# A Minibinder Interface on Protocatechuate 3,4-Dioxygenase Subunit Alpha

The surface that the binder covers runs from a helical segment near the target's N-terminus, across a set of strands bearing aromatic and charged side chains, to loops and a helix beside its C-terminus. The target is the alpha subunit of bacterial protocatechuate 3,4-dioxygenase, an enzyme that cleaves an aromatic ring. The 63-residue minibinder meets it with four strands and a trailing loop.

Target sequence: MGKPTPSQTVGPFFARELLWADGGTVLFADRGERITVTGRVLDGAGAPVIDALFETWQVDSTGRVPSGGSSARPYGYGRISTGSDGGYALDTVMPGAFTGPRGERYAPQLSVTIFARGLLKGVQTRVFLAPLEAIKDDPLARAIGDPQRLQTLVATRDAADPRIYRWDVRLRGAGETVFIEI

Starting binder sequence: RKKLDKEVIIKPLFVRKKGNLTIRNYLYKLKDGSAKLKSTIYPDDGEPIEFFSISSLFFFDIN

Every structure and outcome described here is computed, and none rests on a binding measurement. Each round makes one or more replacements in the parent sequence, the best binder up to that point, and is judged against it.

## The binder's strands and the adjoining loop

Round 1 changes leucine 13 to isoleucine in the first strand, and alanine 35 to glutamine and leucine 37 to lysine in the third. Binder Leu13 rests on target Trp20 and Ala72, Ala35 on target Trp57 and Tyr77, and Leu37 on target Trp20, Tyr77 and Arg79. The variant is far inferior by the score and cannot be placed reliably on the target. Polar groups on this aromatic surface, including a lysine near an arginine, may be responsible, although no replacement is tested alone.

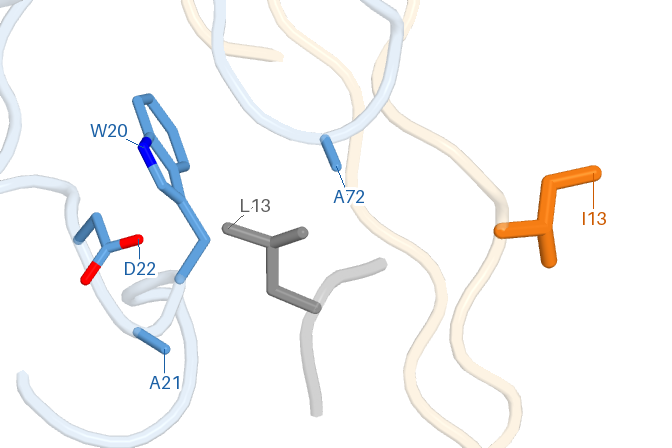
Leucine 13 to isoleucine, overlaid on the parent pose near target Trp20 and Ala72, with the old side chain gray, the new one orange and target residues blue. Here and below, any dashes link polar atoms that lie close in one sampled model; the description keeps to bonds found in a majority of the models.

Round 2 combines isoleucine 10 to leucine, leucine 37 to tyrosine and phenylalanine 59 to asparagine. Binder Ile10 contacts target Ser71, Leu37 covers the aromatic patch just described, and Phe59, in the loop, grazes target Pro101, Arg126, Glu181 and Ile182. The combination is expected to hurt severely, and its pose is uncertain. One possibility is that a rigid tyrosine ring fits poorly where leucine sits.

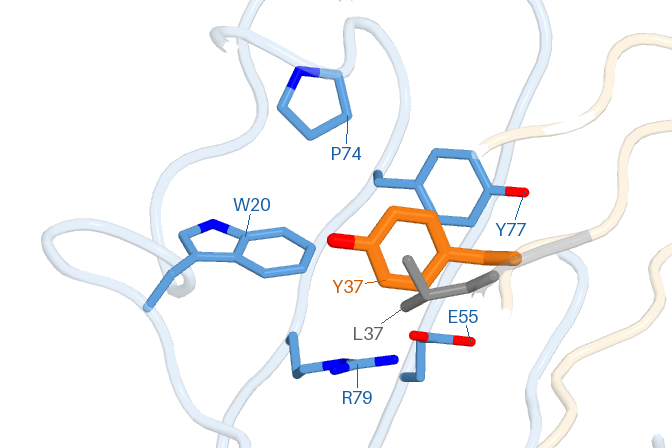
Leucine 37 to tyrosine beside target Trp20, Tyr77 and Arg79.

Round 3 changes aspartate 61 to glutamate, at a loop position whose backbone hydrogen-bonds to that of target Glu181. The score is essentially unmoved, and the parent sequence stays. The bond persists, and binder Phe59 adds a backbone bond to target Arg126. A main-chain interaction presumably depends little on side-chain length.

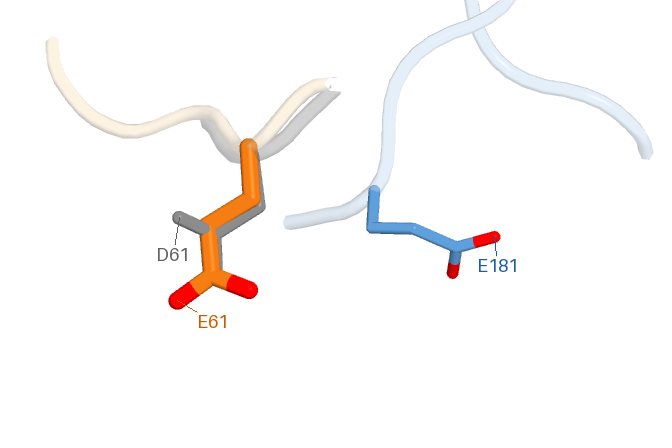
Aspartate 61 to glutamate next to target Glu181.

Round 4 brings arginine 16 to methionine, serine 39 to aspartate and phenylalanine 59 to tyrosine. Binder Arg16 lies against target Glu17, Ser39 in the third strand hydrogen-bonds to target Arg79, and Phe59 is peripheral. By the score the result is much inferior, with no dependable pose. Aspartate might seem a natural partner for the target arginine, but this combination shows no such benefit, and the cause remains unresolved.

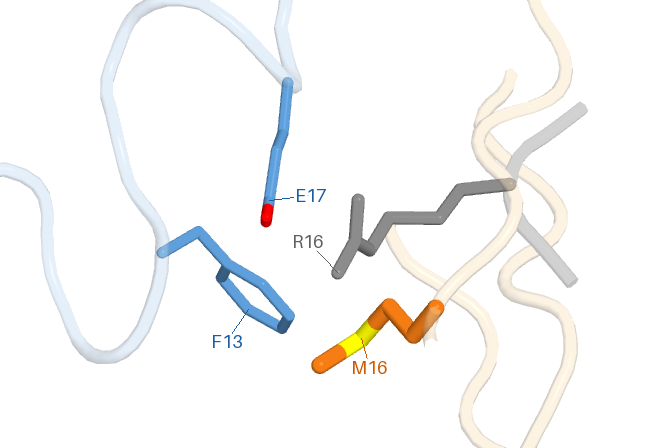
Arginine 16 to methionine, overlaid on the parent pose near target Phe13 and Glu17.

Round 5 makes the replacements leucine 13 to alanine, serine 39 to glutamine and phenylalanine 59 to valine. The first two old residues engage target Trp20 and Arg79 respectively, while the third makes only glancing contact. These changes are expected to hurt greatly, and the binder's position is poorly defined. Less nonpolar cover or an overlong hydrogen-bonding side chain could contribute.

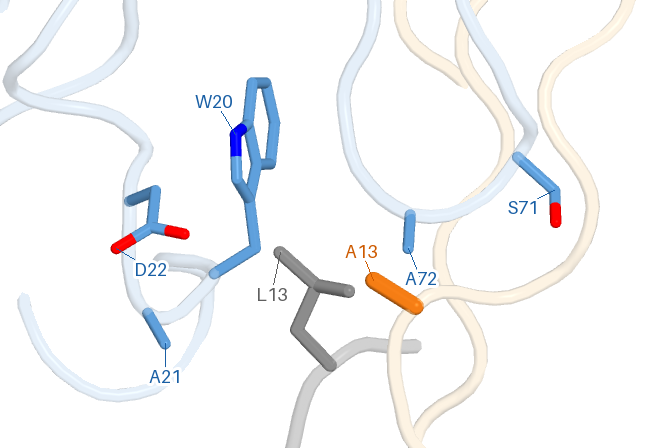
Leucine 13 to alanine, overlaid on the parent pose near target Trp20, Ser71 and Ala72.

## The fourth strand and the surface around target Trp57

Round 6 changes only leucine 57 to glutamine. This binder loop residue sits against target Trp57 and Gln58, and its backbone bonds to target Arg126. The variant is far inferior by the score and lacks a trustworthy pose. Since glutamine offers the same backbone, the loss probably reflects a need for a nonpolar side chain beside the target's indole ring.

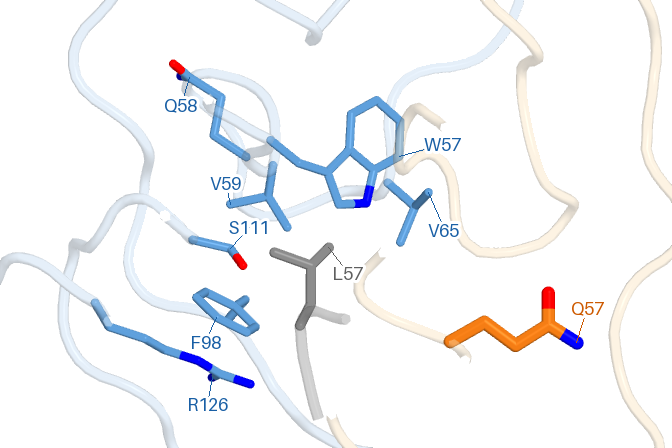
Leucine 57 to glutamine, overlaid on the parent pose among target Trp57, Gln58, Val65 and Arg126.

Round 7 changes leucine 13, phenylalanine 52 and serine 55 each to tyrosine. Binder Leu13 contacts target Trp20 and Ala72; in the fourth strand, Phe52 brushes target Phe115 and Ser55 meets target Trp57. Together the replacements are expected to hurt badly. No reliable complex emerges, so crowding by the larger side chains is only a conjecture.

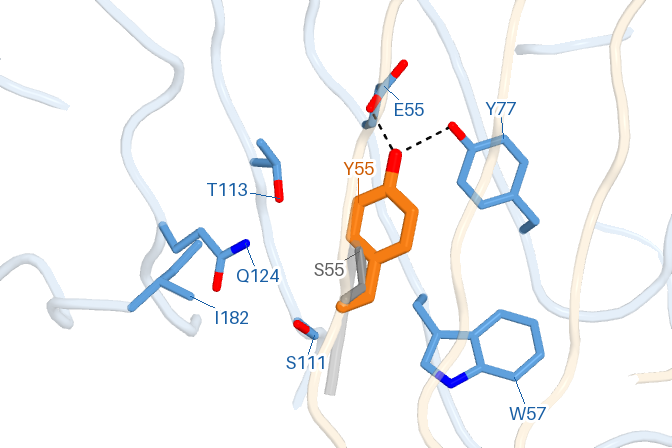
Serine 55 to tyrosine among target Glu55, Trp57, Tyr77 and Thr113.

Round 8 joins serine 55 to tyrosine with asparagine 25 to alanine and serine 34 to histidine. Binder Asn25, in the second strand, hydrogen-bonds to target Arg79, and both serines adjoin target Trp57, Ser34 only marginally. This variant too is much inferior by the score, its placement unclear. The recurring tyrosine suggests limited room at binder position 55, though removing the asparagine's hydrogen bond could also matter.

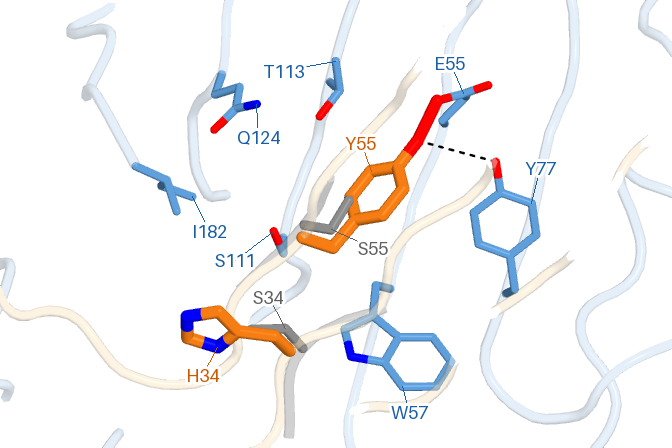
Serine 55 to tyrosine and serine 34 to histidine, with target Trp57, Tyr77 and Ser111.

Round 9 alters the loop through leucine 57 to asparagine, phenylalanine 58 to methionine and isoleucine 62 to arginine. Binder Leu57 adjoins target Trp57; Phe58 nestles among target Val65, Phe98, Gly100, Pro101 and Tyr106; and Ile62 meets the target helix at Leu140, Ala143 and Ile144. The set is expected to hurt heavily and yields no credible pose. Disturbed hydrophobic packing is the likely explanation, consistent with round 6.

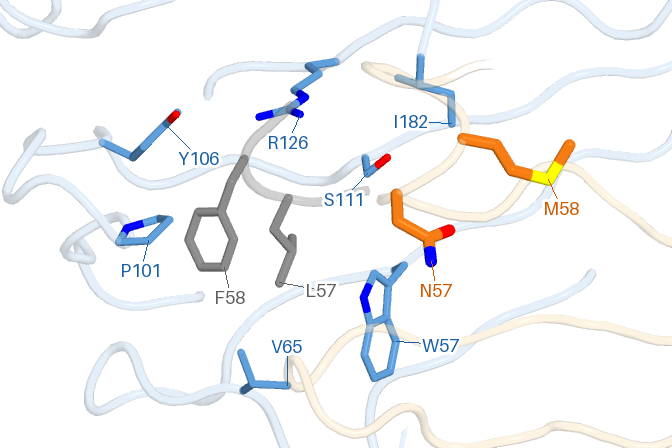
Phenylalanine 58 to methionine and leucine 57 to asparagine, overlaid on the parent pose near target Trp57, Pro101 and Tyr106.

Round 10 changes serine 55 to isoleucine, where the serine contacts target Trp57. The variant is superior by the score and becomes the parent sequence. Binder Ile55 reaches target Glu55, Thr56, Trp57, Tyr77, Ser111 and Thr113. Elsewhere, contacts form with target Glu17, Leu18 and Trp20, while binder Leu27 leaves target Pro74. A branched aliphatic group appears to fill a hollow that serine leaves partly empty and tyrosine may overfill.

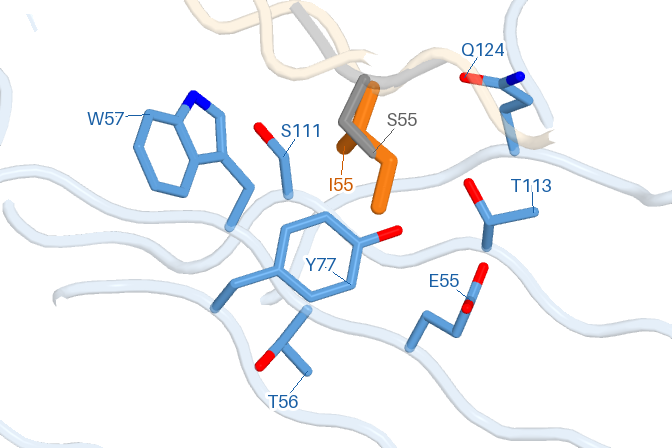
Serine 55 to isoleucine among target Glu55, Thr56, Trp57, Tyr77, Ser111 and Thr113.

## The target's glycine-rich loop and aromatic patches

Round 11 introduces proline 12 to isoleucine, asparagine 25 to histidine and asparagine 63 to arginine. Binder Pro12 has no lasting target contact, Asn25 now only skims target Leu18, Trp20 and Arg79, and the terminal Asn63 grazes target Arg149. The replacements are expected to help, and all are carried forward. The pose shifts: His25 meets target Trp20, Arg63 meets target Glu181, and Ile12 lightly touches the target loop from Gly68 to Ser70. Binder Phe14 settles onto target Trp20, Ala72 and Pro74, while some contacts lapse, including that of binder Ile62 with target Leu140. Removing proline may let the first strand lie better, but the individual contributions cannot be separated.

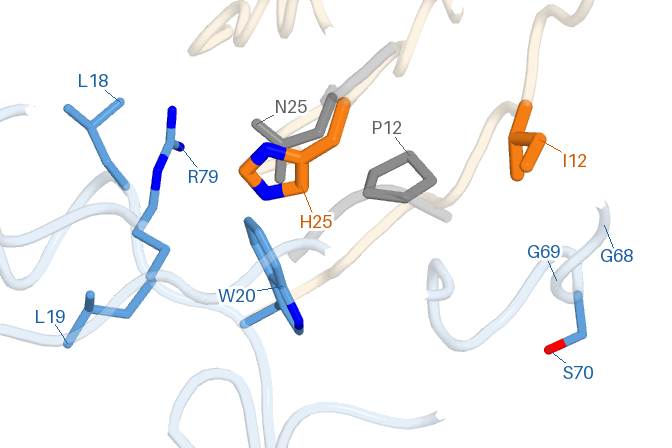
Asparagine 25 to histidine and proline 12 to isoleucine, with target Trp20, Gly68, Gly69, Ser70 and Arg79.

Round 12 changes leucine 13 to valine, phenylalanine 14 to arginine and phenylalanine 58 to asparagine. Binder Leu13 now merely brushes target Ser71, whereas Phe14 covers target Trp20, Ser71, Ala72 and Pro74, and Phe58 sits by target Phe98 and Tyr106. The outcome is far inferior by the score, with no well-defined pose. Exchanging two engaged rings for polar groups plausibly removes packing at both ends of the interface.

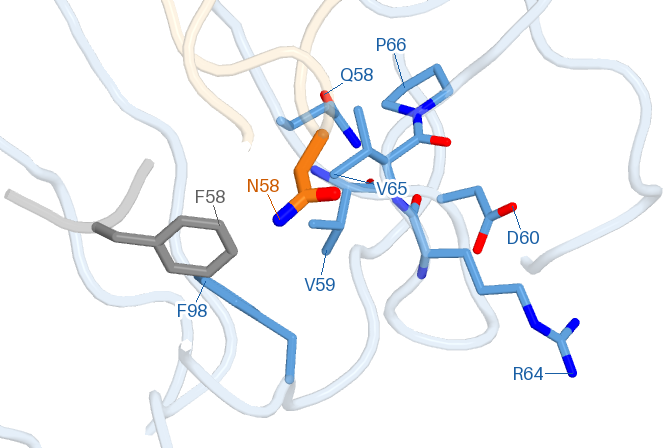
Phenylalanine 58 to asparagine, overlaid on the parent pose near target Val59, Val65 and Phe98.

Round 13 changes alanine 35 to phenylalanine, where the methyl group faces target Trp57 and Tyr77. This replacement is expected to hurt. The ring keeps target Trp57 but trades Tyr77 for Val65. Despite some new contacts elsewhere, binder Phe14 loses target Trp20, Leu27 loses target Pro74, and Lys29 loses target Trp57. The added bulk seems to displace neighbouring side chains.

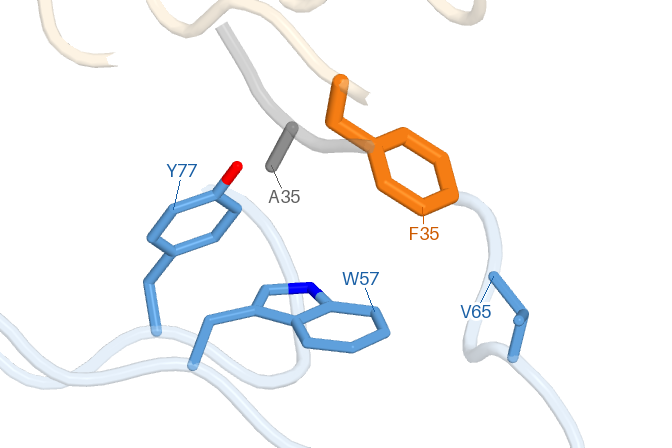
Alanine 35 to phenylalanine beside target Trp57, Val65 and Tyr77.

Round 14 combines isoleucine 10 to glutamate, leucine 13 to glutamate and leucine 37 to methionine. Binder Ile10 and Leu13 make faint contact with target Gly68 and Ser71 respectively, and Leu37 lies on target Trp20, Tyr77 and Arg79. Superior by the score, this variant becomes the parent sequence. Binder Glu10 contacts target Ser67 and hydrogen-bonds to the backbone of target Gly68, while Glu13 stays peripheral. Met37 retains both target rings but not the arginine. The new bond and methionine's flexibility are both possible contributors.

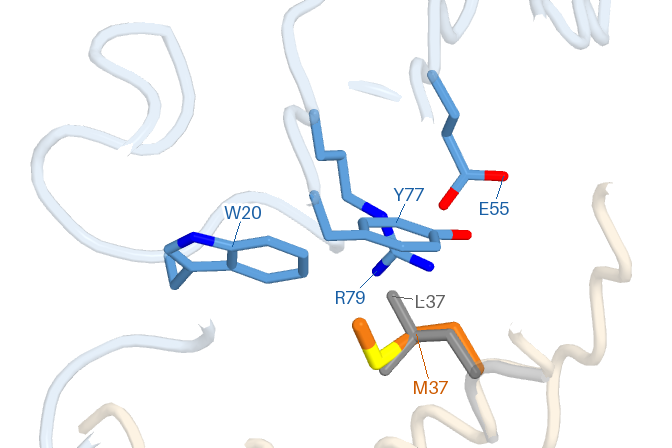
Leucine 37 to methionine beside target Trp20, Glu55, Tyr77 and Arg79.

Round 15 makes the replacements phenylalanine 52 to aspartate, phenylalanine 58 to tyrosine and aspartate 61 to lysine. Binder Phe52 contacts target Ser7, Phe58 lies among target Phe98, Gly100, Pro101 and Tyr106, and Asp61 pairs with the backbone of target Glu181. The variant is roughly level by the score and is not retained. Tyr58 and Lys61 preserve their predecessors' contacts, and Asp52 only skirts target Phe115. Keeping the ring at 58 and the backbone bond at 61 apparently suffices.

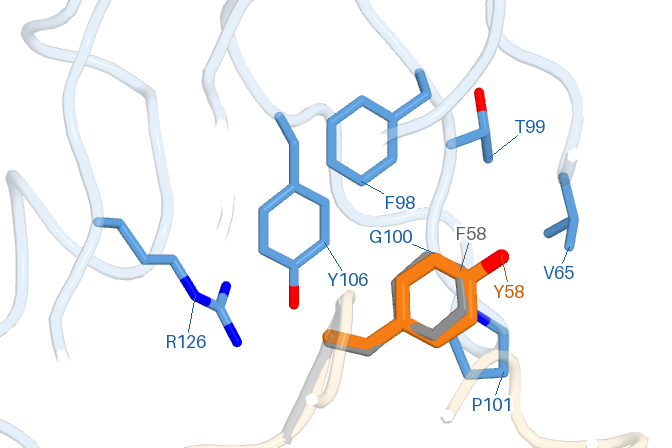
Phenylalanine 58 to tyrosine among target Phe98, Gly100, Pro101 and Tyr106.

Round 16 changes phenylalanine 14 to histidine, where the old ring spans target Trp20, Ala72 and Pro74. The variant is inferior by the score. Histidine keeps only the tryptophan contact, and hydrogen bonds to target Gly68 and Arg126 disappear elsewhere, although binder Lys18 gains a salt bridge to target Glu17. The smaller, more polar ring probably covers this nonpolar patch less well.

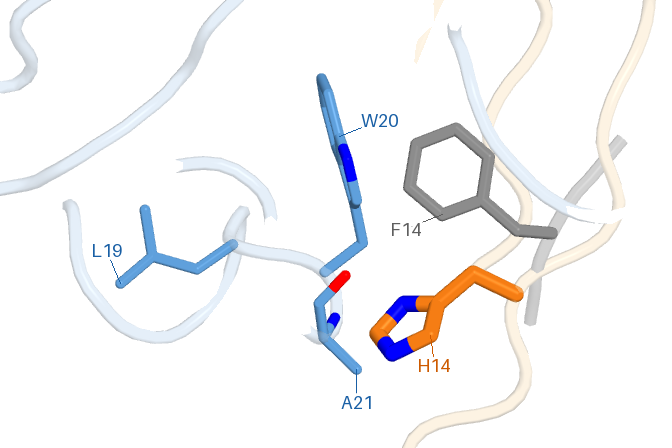
Phenylalanine 14 to histidine near target Leu19, Trp20 and Ala21, with the parent overlaid on the new pose.

## The interface as a whole

The best design comes from round 14 and accumulates the replacements of rounds 10, 11 and 14: Glu10, Ile12, Glu13, His25, Met37, Ile55 and Arg63. It is far superior to the start by the score, and its interface is predicted with confidence.

Final binder sequence: RKKLDKEVIEKIEFVRKKGNLTIRHYLYKLKDGSAKMKSTIYPDDGEPIEFFSIISLFFFDIR

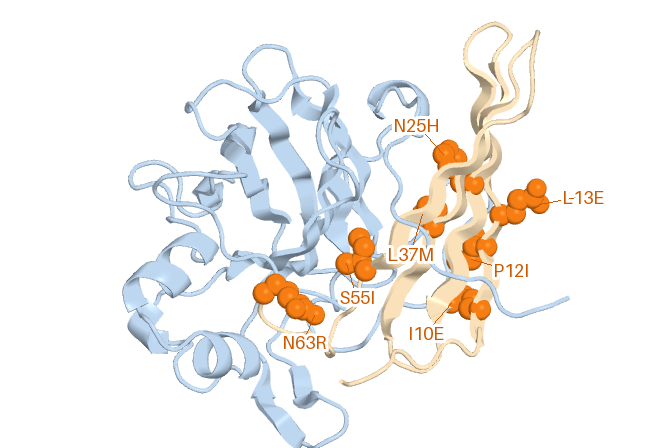
The final complex, with the target pale blue, the binder pale orange and side chains that differ from the start as orange spheres.

The predictions favor nonpolar side chains sized to the target's aromatic patches. Single replacements give the clearest evidence: isoleucine at binder position 55, leucine at 57 and a small alanine at 35 around target Trp57, and phenylalanine at 14 against target Trp20. Combined replacements suggest leucine or methionine at 37 and an aromatic ring at 58 beside target Phe98 and Tyr106.

Around this packing, the favored model places hydrogen bonds from binder Glu10 and Lys29 to the backbone of target Gly68, from Ser39 to target Arg79, and from Ser53 to target Glu55 and Tyr77. Binder positions 52 and 61 appear to tolerate charge, as does 13 once it lies at the periphery. The predictions disfavor polar side chains at 14 and 57 and a bulky ring at 35. Less certainly, they also argue against tyrosine at 55, tyrosine or lysine at 37, replacing the serine at 39, and giving up the ring at 58.